Side-chain swaps in a nanobody against a CheW-like protein

The surface the binder covers takes in a short helix, the edge of the strand that follows it and some neighbouring strands and loops, mixing hydrophobic side chains with charged ones. It belongs to a CheW-like domain-containing protein from Eubacteriales, and the binder is a 126-residue nanobody.

Target sequence: MGDVSSKQYIDVRLGSNLYGIDIKYIDNIIVMHNITRVPKSQPYFLGVINLRGEIIPIMSLRRKLGLEDDEFTESTRIMIIKPEPSAAPVGLIVDEVNEVITLEEENIEKFNYTDETKADYSEGIGKHGDDLINILNILELIYEKNE

Starting nanobody: EVQLQASGGGLVQAGGSLRLSCAASGRTDGSIAMAWFRQAPGKEREFVTAINLPVGSTSYTDSVKGRFTISRDNAKNTVYLEMNSLKPEDTAVYYCATIEYKLEWDPWEPKSYDYWGQGTQVTVSS

A model of the two together, with the target as the first chain:
């Protein structure tokens, strides 16, 4: 179902960088919860939360992208991601959620995947006003383990 | 603005079925979720079920899981609630509601919902 000439993304901030996540993957967006740590897990897995009886693993997007570690503030959000409607949810921590943006196909410069672009989970750059938005390949990000 | 019209309520015997409809009109292109809540006399409005429109995921309160199904017709901006195996405890006014996009929302919380329909009465007799 890709016949729409524009797509909607949620624009998120990590430090001074802006990232776009396709809204079709975003089930909801919540404030920080107390995270229960899980021993012997990948560094980017911070632990789990219990949301109405559902145990949701929480991943640091900063750590997954190799950025400086999280500093939680009142702006910090957990984005609840579902790669498909029935999939188990995964929570992603971001510094801030800015807005929903709509990008026309012409305002997205898609990348040919190389080893450099694959490592940062980028599938393209979107232009929105004066901002450049790094469009994330959320499926690769969630399923690919760091070395 | 979004206008919501709920319909399909009525009187039914325990064990029976009903199908509710919630038709949305107006500017619906900014909606991210639609839900059904219900309110029995003397009780607070409670969450029944919701569907996230971009993702397609659904959520149900425990007391209706396996009996109720929320679905949508994208072409008509309509969601449905198919209620099977109805019990007297399901008697309530059923309200549909929608969330317009915002930077934080919780589909279980009535405060997250920006527009509400007027409701449709469901009465289940024993």
């Amino acid at each position: 179902m890709g016949d729409v000439s524009s797509k909607q993304y949620i624009d998120v901030r990590l430090g001074s960088n802006l990232y776009g996540i396709d809204i079709k993957y975003i089930d909801n967006i919540i404030v920080m919860h107390n995270i229960t740590r899980v021993p012997k897990s990948q560094p980017y897995f911070l632990g789990v939360i219990n949301l109405r009886g559902e145990i949701i693993p929480i991943m640091s997007l900063r750590r997954k992208l190799g950025l400086e570690d999280d500093e939680f503030t009142e702006s910090t959000r957990i984005m609840i991601i579902k790669p498909e409607p029935s999939a188990a949810p995964v929570g992603l921590i971001v510094d801030e959620v800015n807005e929903v943006i709509t990008l026309e196909e012409e305002n997205i410069e898609k990348f040919n995947y190389t080893d450099e672009t694959k490592a940062d989970y980028s599938e393209g750059i979107g232009k929105h006003g004066d901002d450049l938005i790094n469009i994330l390949n959320i499926l690769e990000l969630i399923y690919e383990k760091n070395e | 603005e979004v206008q919501l019209q709920a319909s399909g309520g009525g009187l039914v015997q325990a064990g029976g079925s009903l199908r509710l409809s919630c038709a949305a009109s107006g500017r619906t292109d900014g909606s991210i979720a639609m839900a059904w809540f219900r309110q029995a006399p003397g009780k607070e409005r409670e969450f029944v079920t919701a569907i996230n429109l971009p993702v397609g995921s659904t959520s149900y309160t425990d007391s209706v899981k396996g009996r109720f199904t929320i679905s949508r017709d994208n072409a008509k901006n309509t969601v449905y609630l198919e209620m099977n195996s109805l019990k007297p405890e399901d008697t309530a006014v059923y309200y549909c509601a929608t969330i317009e996009y915002k930077l934080e929302w919780d589909p279980w919380e009535p405060k997250s919902y920006d527009y509400w329909g007027q409701g449709t009465q469901v009465t289940v007799s024993s």

The structures here are modelled rather than measured, so every effect on binding is a prediction too. Numbering is sequential along each chain, with no antibody scheme applied.

At the start, the binder's CDR2 lies against the target's helix, Ile23 to Tyr25, and reaches the loop holding Lys82 and Pro85. CDR3 follows the target's strand from Asp27 to Ile29, and its Glu104 and Asp106 form salt bridges with the target's Arg77 and Arg52, respectively. Each trial is built on the template, meaning the best design so far, and compared with it.

Trial 1. Versus the template, W105L is predicted to bind far worse. The binder's Trp105, in CDR3, lies along the target's Asp27, Asn28 and Ile29 and makes a backbone hydrogen bond with Ile29. With leucine, the complex cannot be modelled reliably. Leucine has the same backbone groups, so the broad indole ring may be what holds this stretch against the strand.

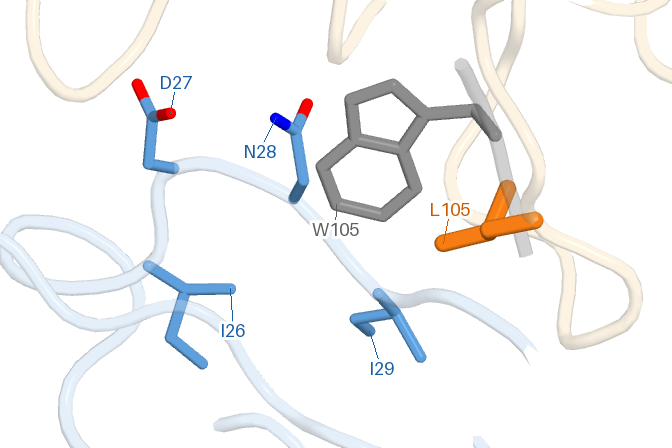
W105L beside the target's Asp27, Asn28 and Ile29, with the old side chain gray, the new one orange and target residues blue. Only one of the repeated predictions is pictured each time, with dashes for its possible hydrogen bonds; the description keeps to bonds found in a majority of the models.

Trial 2. I99K+Y101L brings a large predicted loss in complex formation. In CDR3, Ile99 has no stable contact with the target, while Tyr101 rests on the target's Ile23 and Val100. The variant finds no dependable placement. A new charge could disturb the base of the loop, or leucine could fit the patch poorly, and the pair cannot be separated.

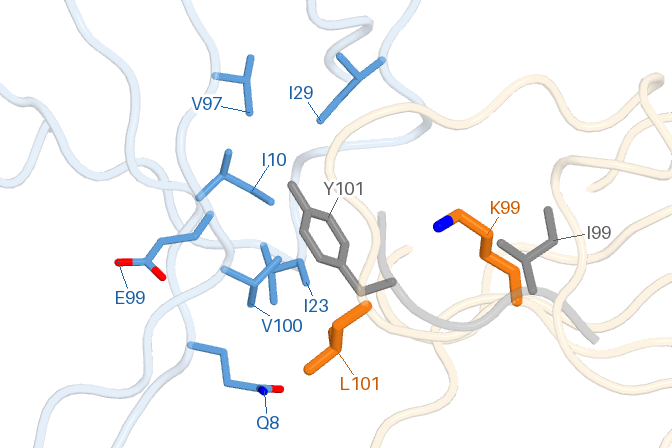
I99K+Y101L with the target's Gln8, Ile23 and Val100.

Trial 3. If I32L+P54A goes ahead, the template is expected to remain the better binder. Position 32, in CDR1, only grazes the target's Ile23 with either side chain, and position 54, in CDR2, leans on Ile23 as proline or alanine. These unchanged contacts do not explain the loss, though removing proline might loosen CDR2.

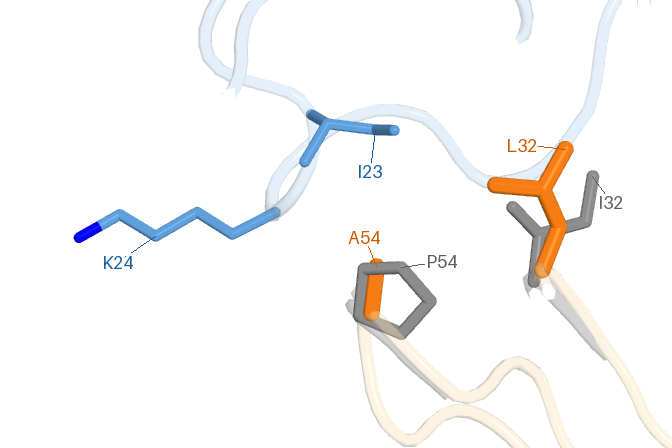
I32L+P54A near the target's Ile23 and Lys24.

Trial 4. Given G56L+W105I, the model expects greatly diminished binding. The binder's Gly56, in CDR2, just brushes the target's Pro85, and the variant has no trustworthy docked structure. An aliphatic residue again replaces the Trp105 ring on the target's strand, which fits trial 1, although losing glycine's backbone freedom may also count.

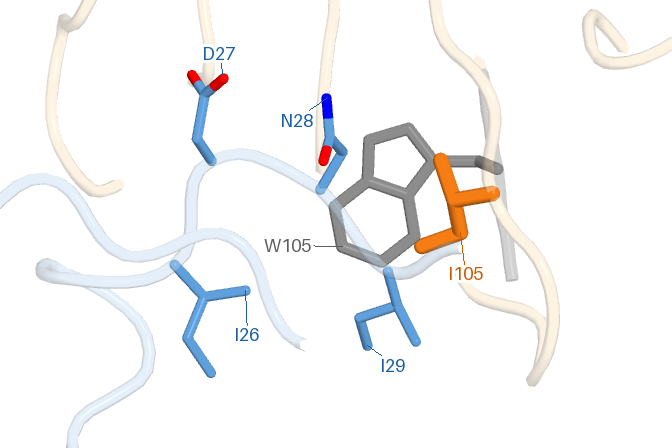
W105I beside the target's Asp27, Asn28 and Ile29.

Trial 5. Against the template, S57L+W108H is predicted to bind much more weakly. Ser57 in CDR2 hydrogen-bonds to the target's Asp27 and touches Lys82 and Pro85, while Trp108 in CDR3 lies against the target's Arg52. The variant's position is uncertain. Leucine has no hydroxyl for the aspartate and histidine offers the arginine a smaller ring, so either could be responsible.

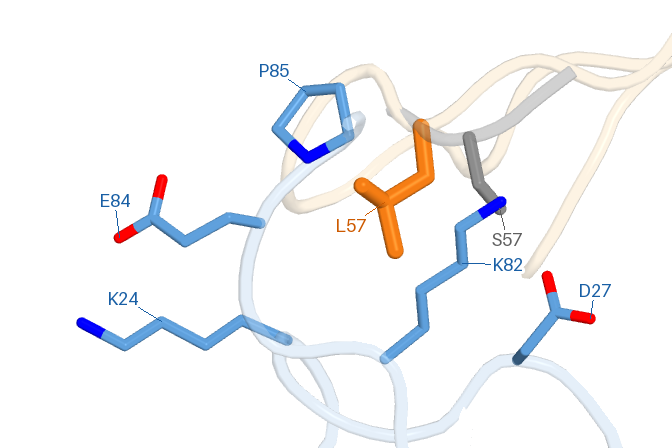
S57L near the target's Asp27, Lys82 and Pro85.

Trial 6. For P54L+Y101H+W108N, the computed consequence is a large loss of binding. The binder's Pro54 and Tyr101 share the target's Ile23, and Trp108 covers the target's Arg52. With all of them changed, no convincing complex emerges, so the effect belongs only to the set.

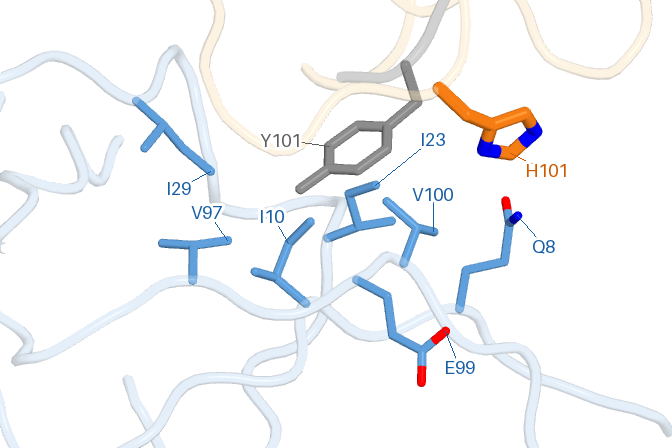
Y101H with the target's Gln8, Ile23 and Val100.

Trial 7. If P54F+S57E+L103I goes ahead, the template is predicted to be by far the better binder. Leu103 in CDR3 sits on the target's Val97, Asn98 and Glu99, and the variant cannot be placed with confidence. Glutamate at 57 would bring a negative charge toward the target's Asp27, a plausible cost, but the bulk at 54 and the branching at 103 are also suspects.

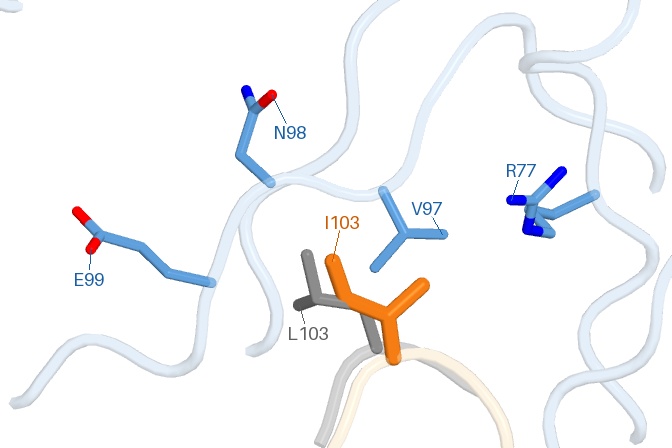
L103I near the target's Val97, Asn98 and Glu99.

Trial 8. Given V55Y+Y101H, the model expects improved binding. Val55 in CDR2 touches the target's Lys24, Tyr25 and Ile26. Tyrosine gives up Ile26 but stretches to the target's Pro83, Glu84 and Pro85, hydrogen-bonding to the Pro83 backbone. The binder's His101 keeps the target's Val100, leaves Ile23 and hydrogen-bonds to Gln8.

Nearby, the binder's Ile32 settles on the target's Ile23, Pro54 shifts to Lys24, and Asn52 trades the backbone of Asp27 for that of Lys24. Bridging the target's helix and loop may help, but neither swap is isolated. Both enter the template.

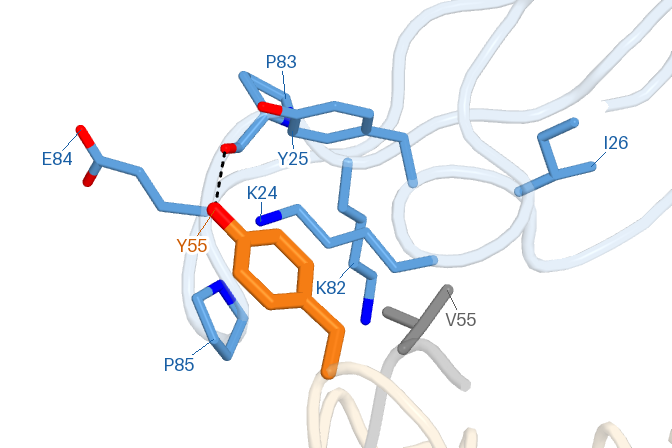
V55Y with the target's Lys24, Tyr25, Pro83, Glu84 and Pro85.

Trial 9. Versus the new template, N52E is predicted to bind far worse. The binder's Asn52, in CDR2, hydrogen-bonds to the backbone of the target's Lys24 and Ile26, and with glutamate the docking becomes unreliable. An amide can donate hydrogen bonds to backbone carbonyls, whereas a carboxylate cannot and would also sit near the target's Asp27. This lone swap suggests that a short, neutral donor suits the site.

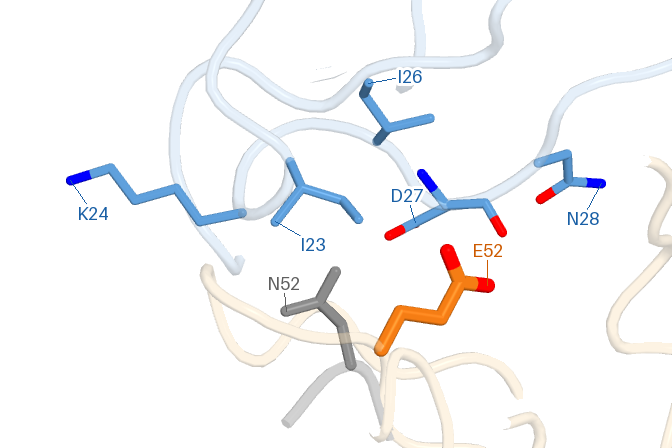
N52E, laid onto the template's pose, beside the target's Lys24, Ile26 and Asp27.

Trial 10. N52R+S57L+L103V carries a large predicted loss. The binder's new Arg52 forms a salt bridge and a hydrogen bond with the target's Asp27, but gives up the bonds to Lys24 and Ile26. Leu57 keeps the target's Pro85 without bonding to Asp27, and Val103 no longer reaches Asn98. The binder's Tyr55 also loses the target's Tyr25 and its bond to Pro83. The new charge pair apparently cannot make up for these losses.

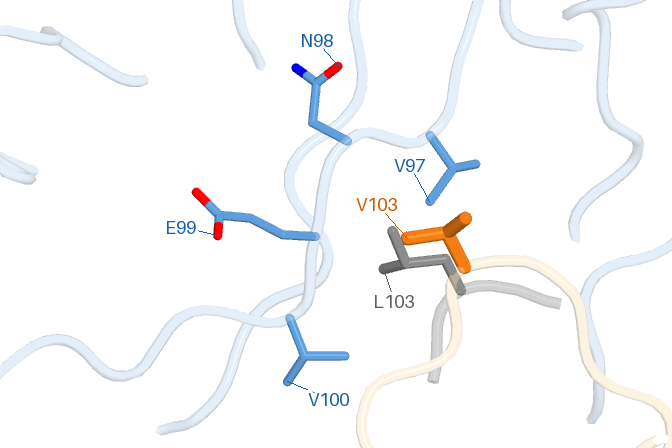
L103V near the target's Val97, Asn98 and Glu99.

Trial 11. If Y55N+L103A+D106T goes ahead, the template is expected to bind much better than the variant. Asn55 retreats to the target's Lys24, abandoning Tyr25 and the Pro85 loop, and Ala103 holds only the target's Val97. In CDR3, Thr106 touches the target's Ile30 but forfeits aspartate's salt bridge with Arg52 and hydrogen bond to Asn28. Lost surface and lost charge pairing could both contribute.

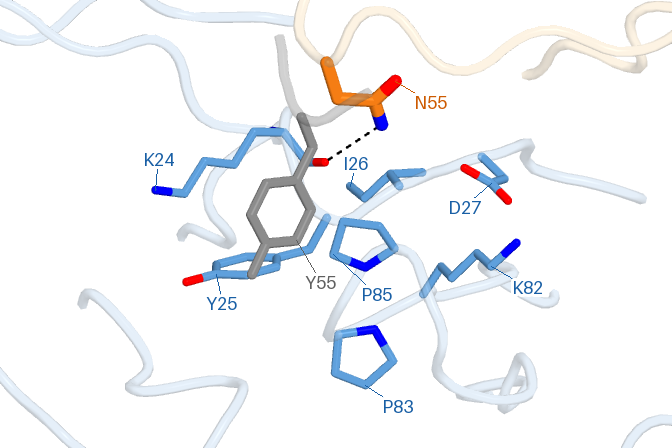
Y55N with the target's Lys24, Tyr25 and Pro85.

Trial 12. Given Y55R, the model expects diminished binding. Arginine still reaches the target's Lys24, Tyr25 and Pro85, and hydrogen-bonds to the backbone of Lys24 and Lys82. It loses Pro83 and Glu84, however, while the binder's Ser57 lets go of the target's Asp27 and Pro85. A positive charge between two lysines may fit poorly and displace its neighbours.

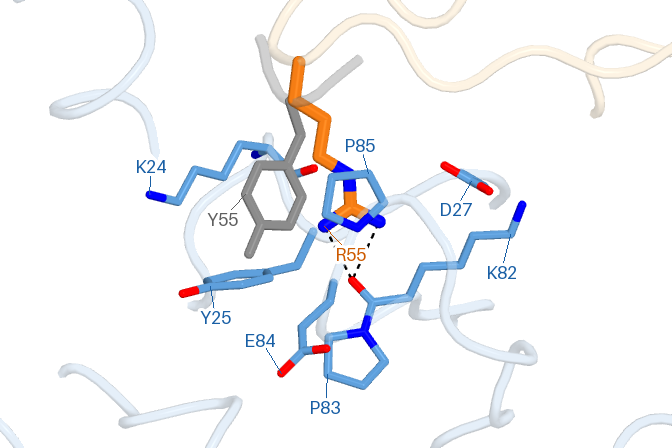
Y55R among the target's Lys24, Tyr25, Lys82 and Pro85.

Trial 13. Compared with the template, S57M+D106Q is predicted to bind far worse. Methionine removes the hydroxyl that bonds to the target's Asp27, and glutamine removes the charge that pairs with the target's Arg52. The model finds no settled arrangement, perhaps because both CDR2 and CDR3 lose a polar anchor.

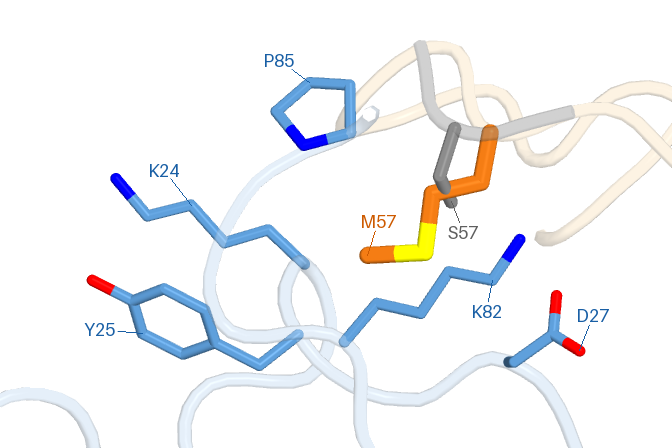
S57M near the target's Asp27, Lys82 and Pro85.

Trial 14. The predicted consequence of L103K+D106Y is a large loss in complex formation. Lysine puts a charge where the binder's Leu103 meets the target's Val97 to Glu99, and tyrosine cannot reproduce the salt bridge from Asp106 to the target's Arg52. No credible docking results. Asp106 has changed only alongside other residues, so its importance remains an inference.

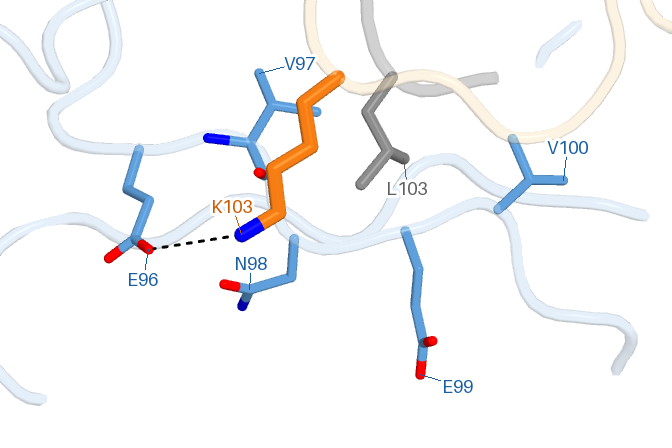
L103K beside the target's Val97, Asn98 and Glu99.

Trial 15. If Y55W+L103E goes ahead, the template is predicted to stay well ahead as a binder. Trp55 retains the target's Lys24, Glu84 and Pro85 but loses Tyr25 and the bond to Pro83. Glu103 gains a salt bridge with the target's Arg77 while leaving Asn98 and Glu99. The larger ring may fit badly, or the new acid may crowd the binder's Glu104, which pairs with that arginine in the starting design.

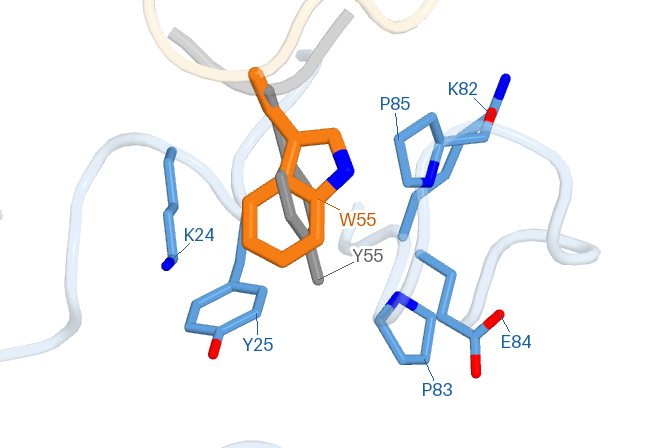
Y55W with the target's Lys24, Tyr25, Glu84 and Pro85.

Trial 16. Given Y55L, the model expects improved binding. Leucine drops the target's Pro83, hydrogen bond included, but keeps Lys24, Tyr25, Glu84 and Pro85 and adds Asp27 and Lys82. The binder's Asn52 returns to the backbone of the target's Asp27, and Pro54 to Ile23, while Ile32 slips off Ile23. This lone swap suggests that a compact hydrophobic fit between helix and loop is worth more than tyrosine's hydrogen bond. Leu55 joins His101 in the template.

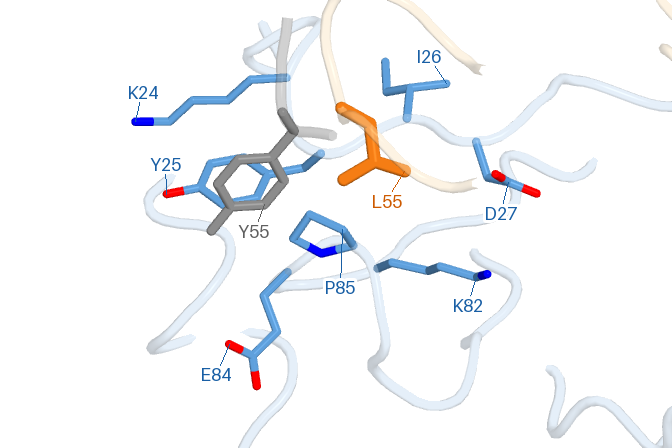
Y55L among the target's Lys24, Tyr25, Asp27, Lys82, Glu84 and Pro85.

Trial 17. Versus this template, L55M+G56Y is predicted to bind far worse. Met55 keeps the target's Lys24, Asp27 and Lys82 but loses Tyr25, Glu84 and Pro85. Tyr56, for all its size, only skims the target's Pro85, as glycine does. Methionine may fill the space less well, or replacing glycine may distort the CDR2 turn.

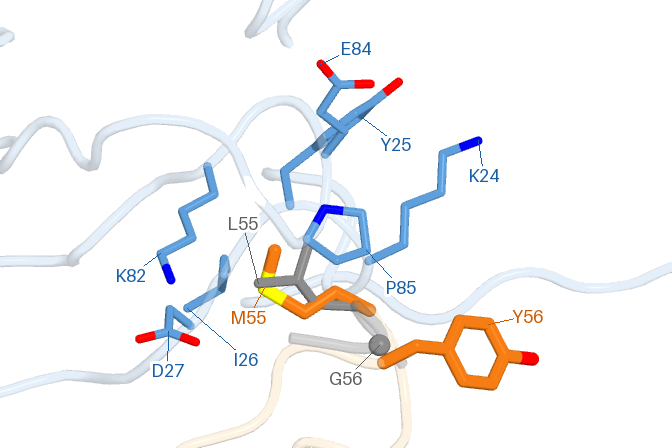
L55M+G56Y near the target's Lys24, Tyr25, Lys82 and Pro85.

Trial 18. S31I+I32M+H101G brings a predicted gain in complex formation. In CDR1, position 31 makes no lasting contact as serine or isoleucine. Met32 reaches the target's Ile23 and Val100, where Ile32 has no steady hold, while Gly101 all but gives up histidine's contact with Val100.

CDR3 also rearranges. The binder's Leu103 leaves the target's Val97 and Glu99 for Ile23 and Ile26 and gains a backbone hydrogen bond with Ile29, while Trp105 stops pressing against Ile29. Removing the ring at 101 may let methionine and leucine close over the hydrophobic patch, though no swap can be credited alone. All are carried forward.

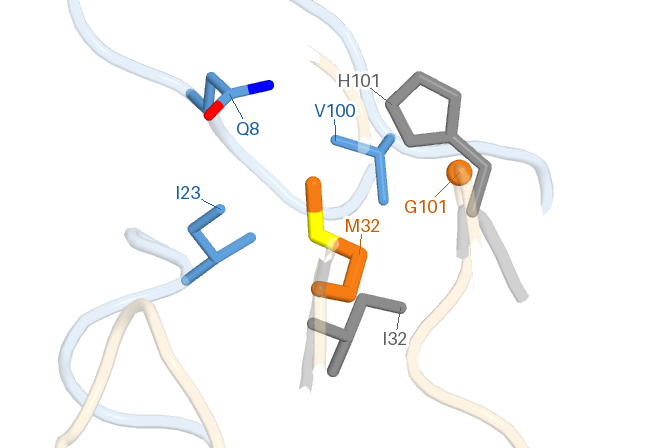
I32M+H101G with the target's Gln8, Ile23 and Val100.

The best design overall is this last template, which differs from the start by S31I+I32M+V55L+Y101G. It is predicted to bind far better than the starting nanobody, with a confidently modelled interface.

Final nanobody: EVQLQASGGGLVQAGGSLRLSCAASGRTDGIMAMAWFRQAPGKEREFVTAINLPLGSTSYTDSVKGRFTISRDNAKNTVYLEMNSLKPEDTAVYYCATIEGKLEWDPWEPKSYDYWGQGTQVTVSS

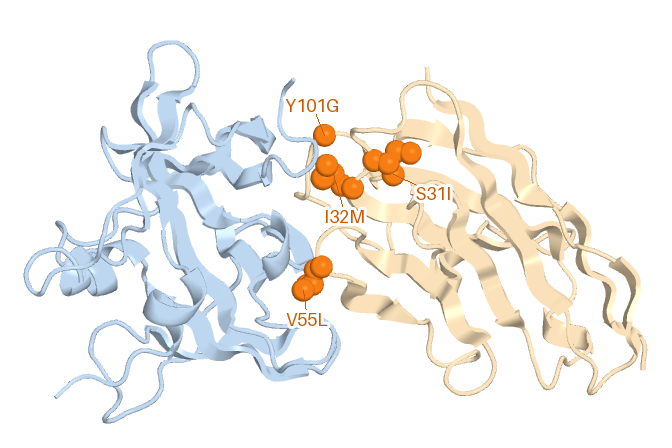
The whole final complex, with the target pale blue, the binder pale orange and side chains that differ from the start as orange spheres.

For this target, the predictions favor hydrophobic cover over Ile23, Ile26 and Val100, supplied by the binder's Met32, Pro54 and Leu103, with glycine at 101 apparently making room. Between the target's helix and its Lys82 to Pro85 loop, they favor a medium, branched hydrophobe at binder position 55, where leucine beats tyrosine and tyrosine beats arginine.

Along the target's Ile26 to Ile29, they favor short polar side chains at binder positions 52 and 57, a large aromatic at 105, and backbone hydrogen bonds from 103 and 105. The best design also keeps acids at 104 and 106 facing the target's Arg77 and Arg52, with Trp108 against the latter, although none of these is tested alone.

The clearest things to avoid are leucine in place of the binder's Trp105, glutamate at 52 and arginine at 55. Replacing Gly56, Ser57, Leu103, Asp106 or Trp108 also looks unfavorable, though only on the evidence of combined swaps. In these models, a new salt bridge is no guarantee of stronger binding when the close fit around it is lost.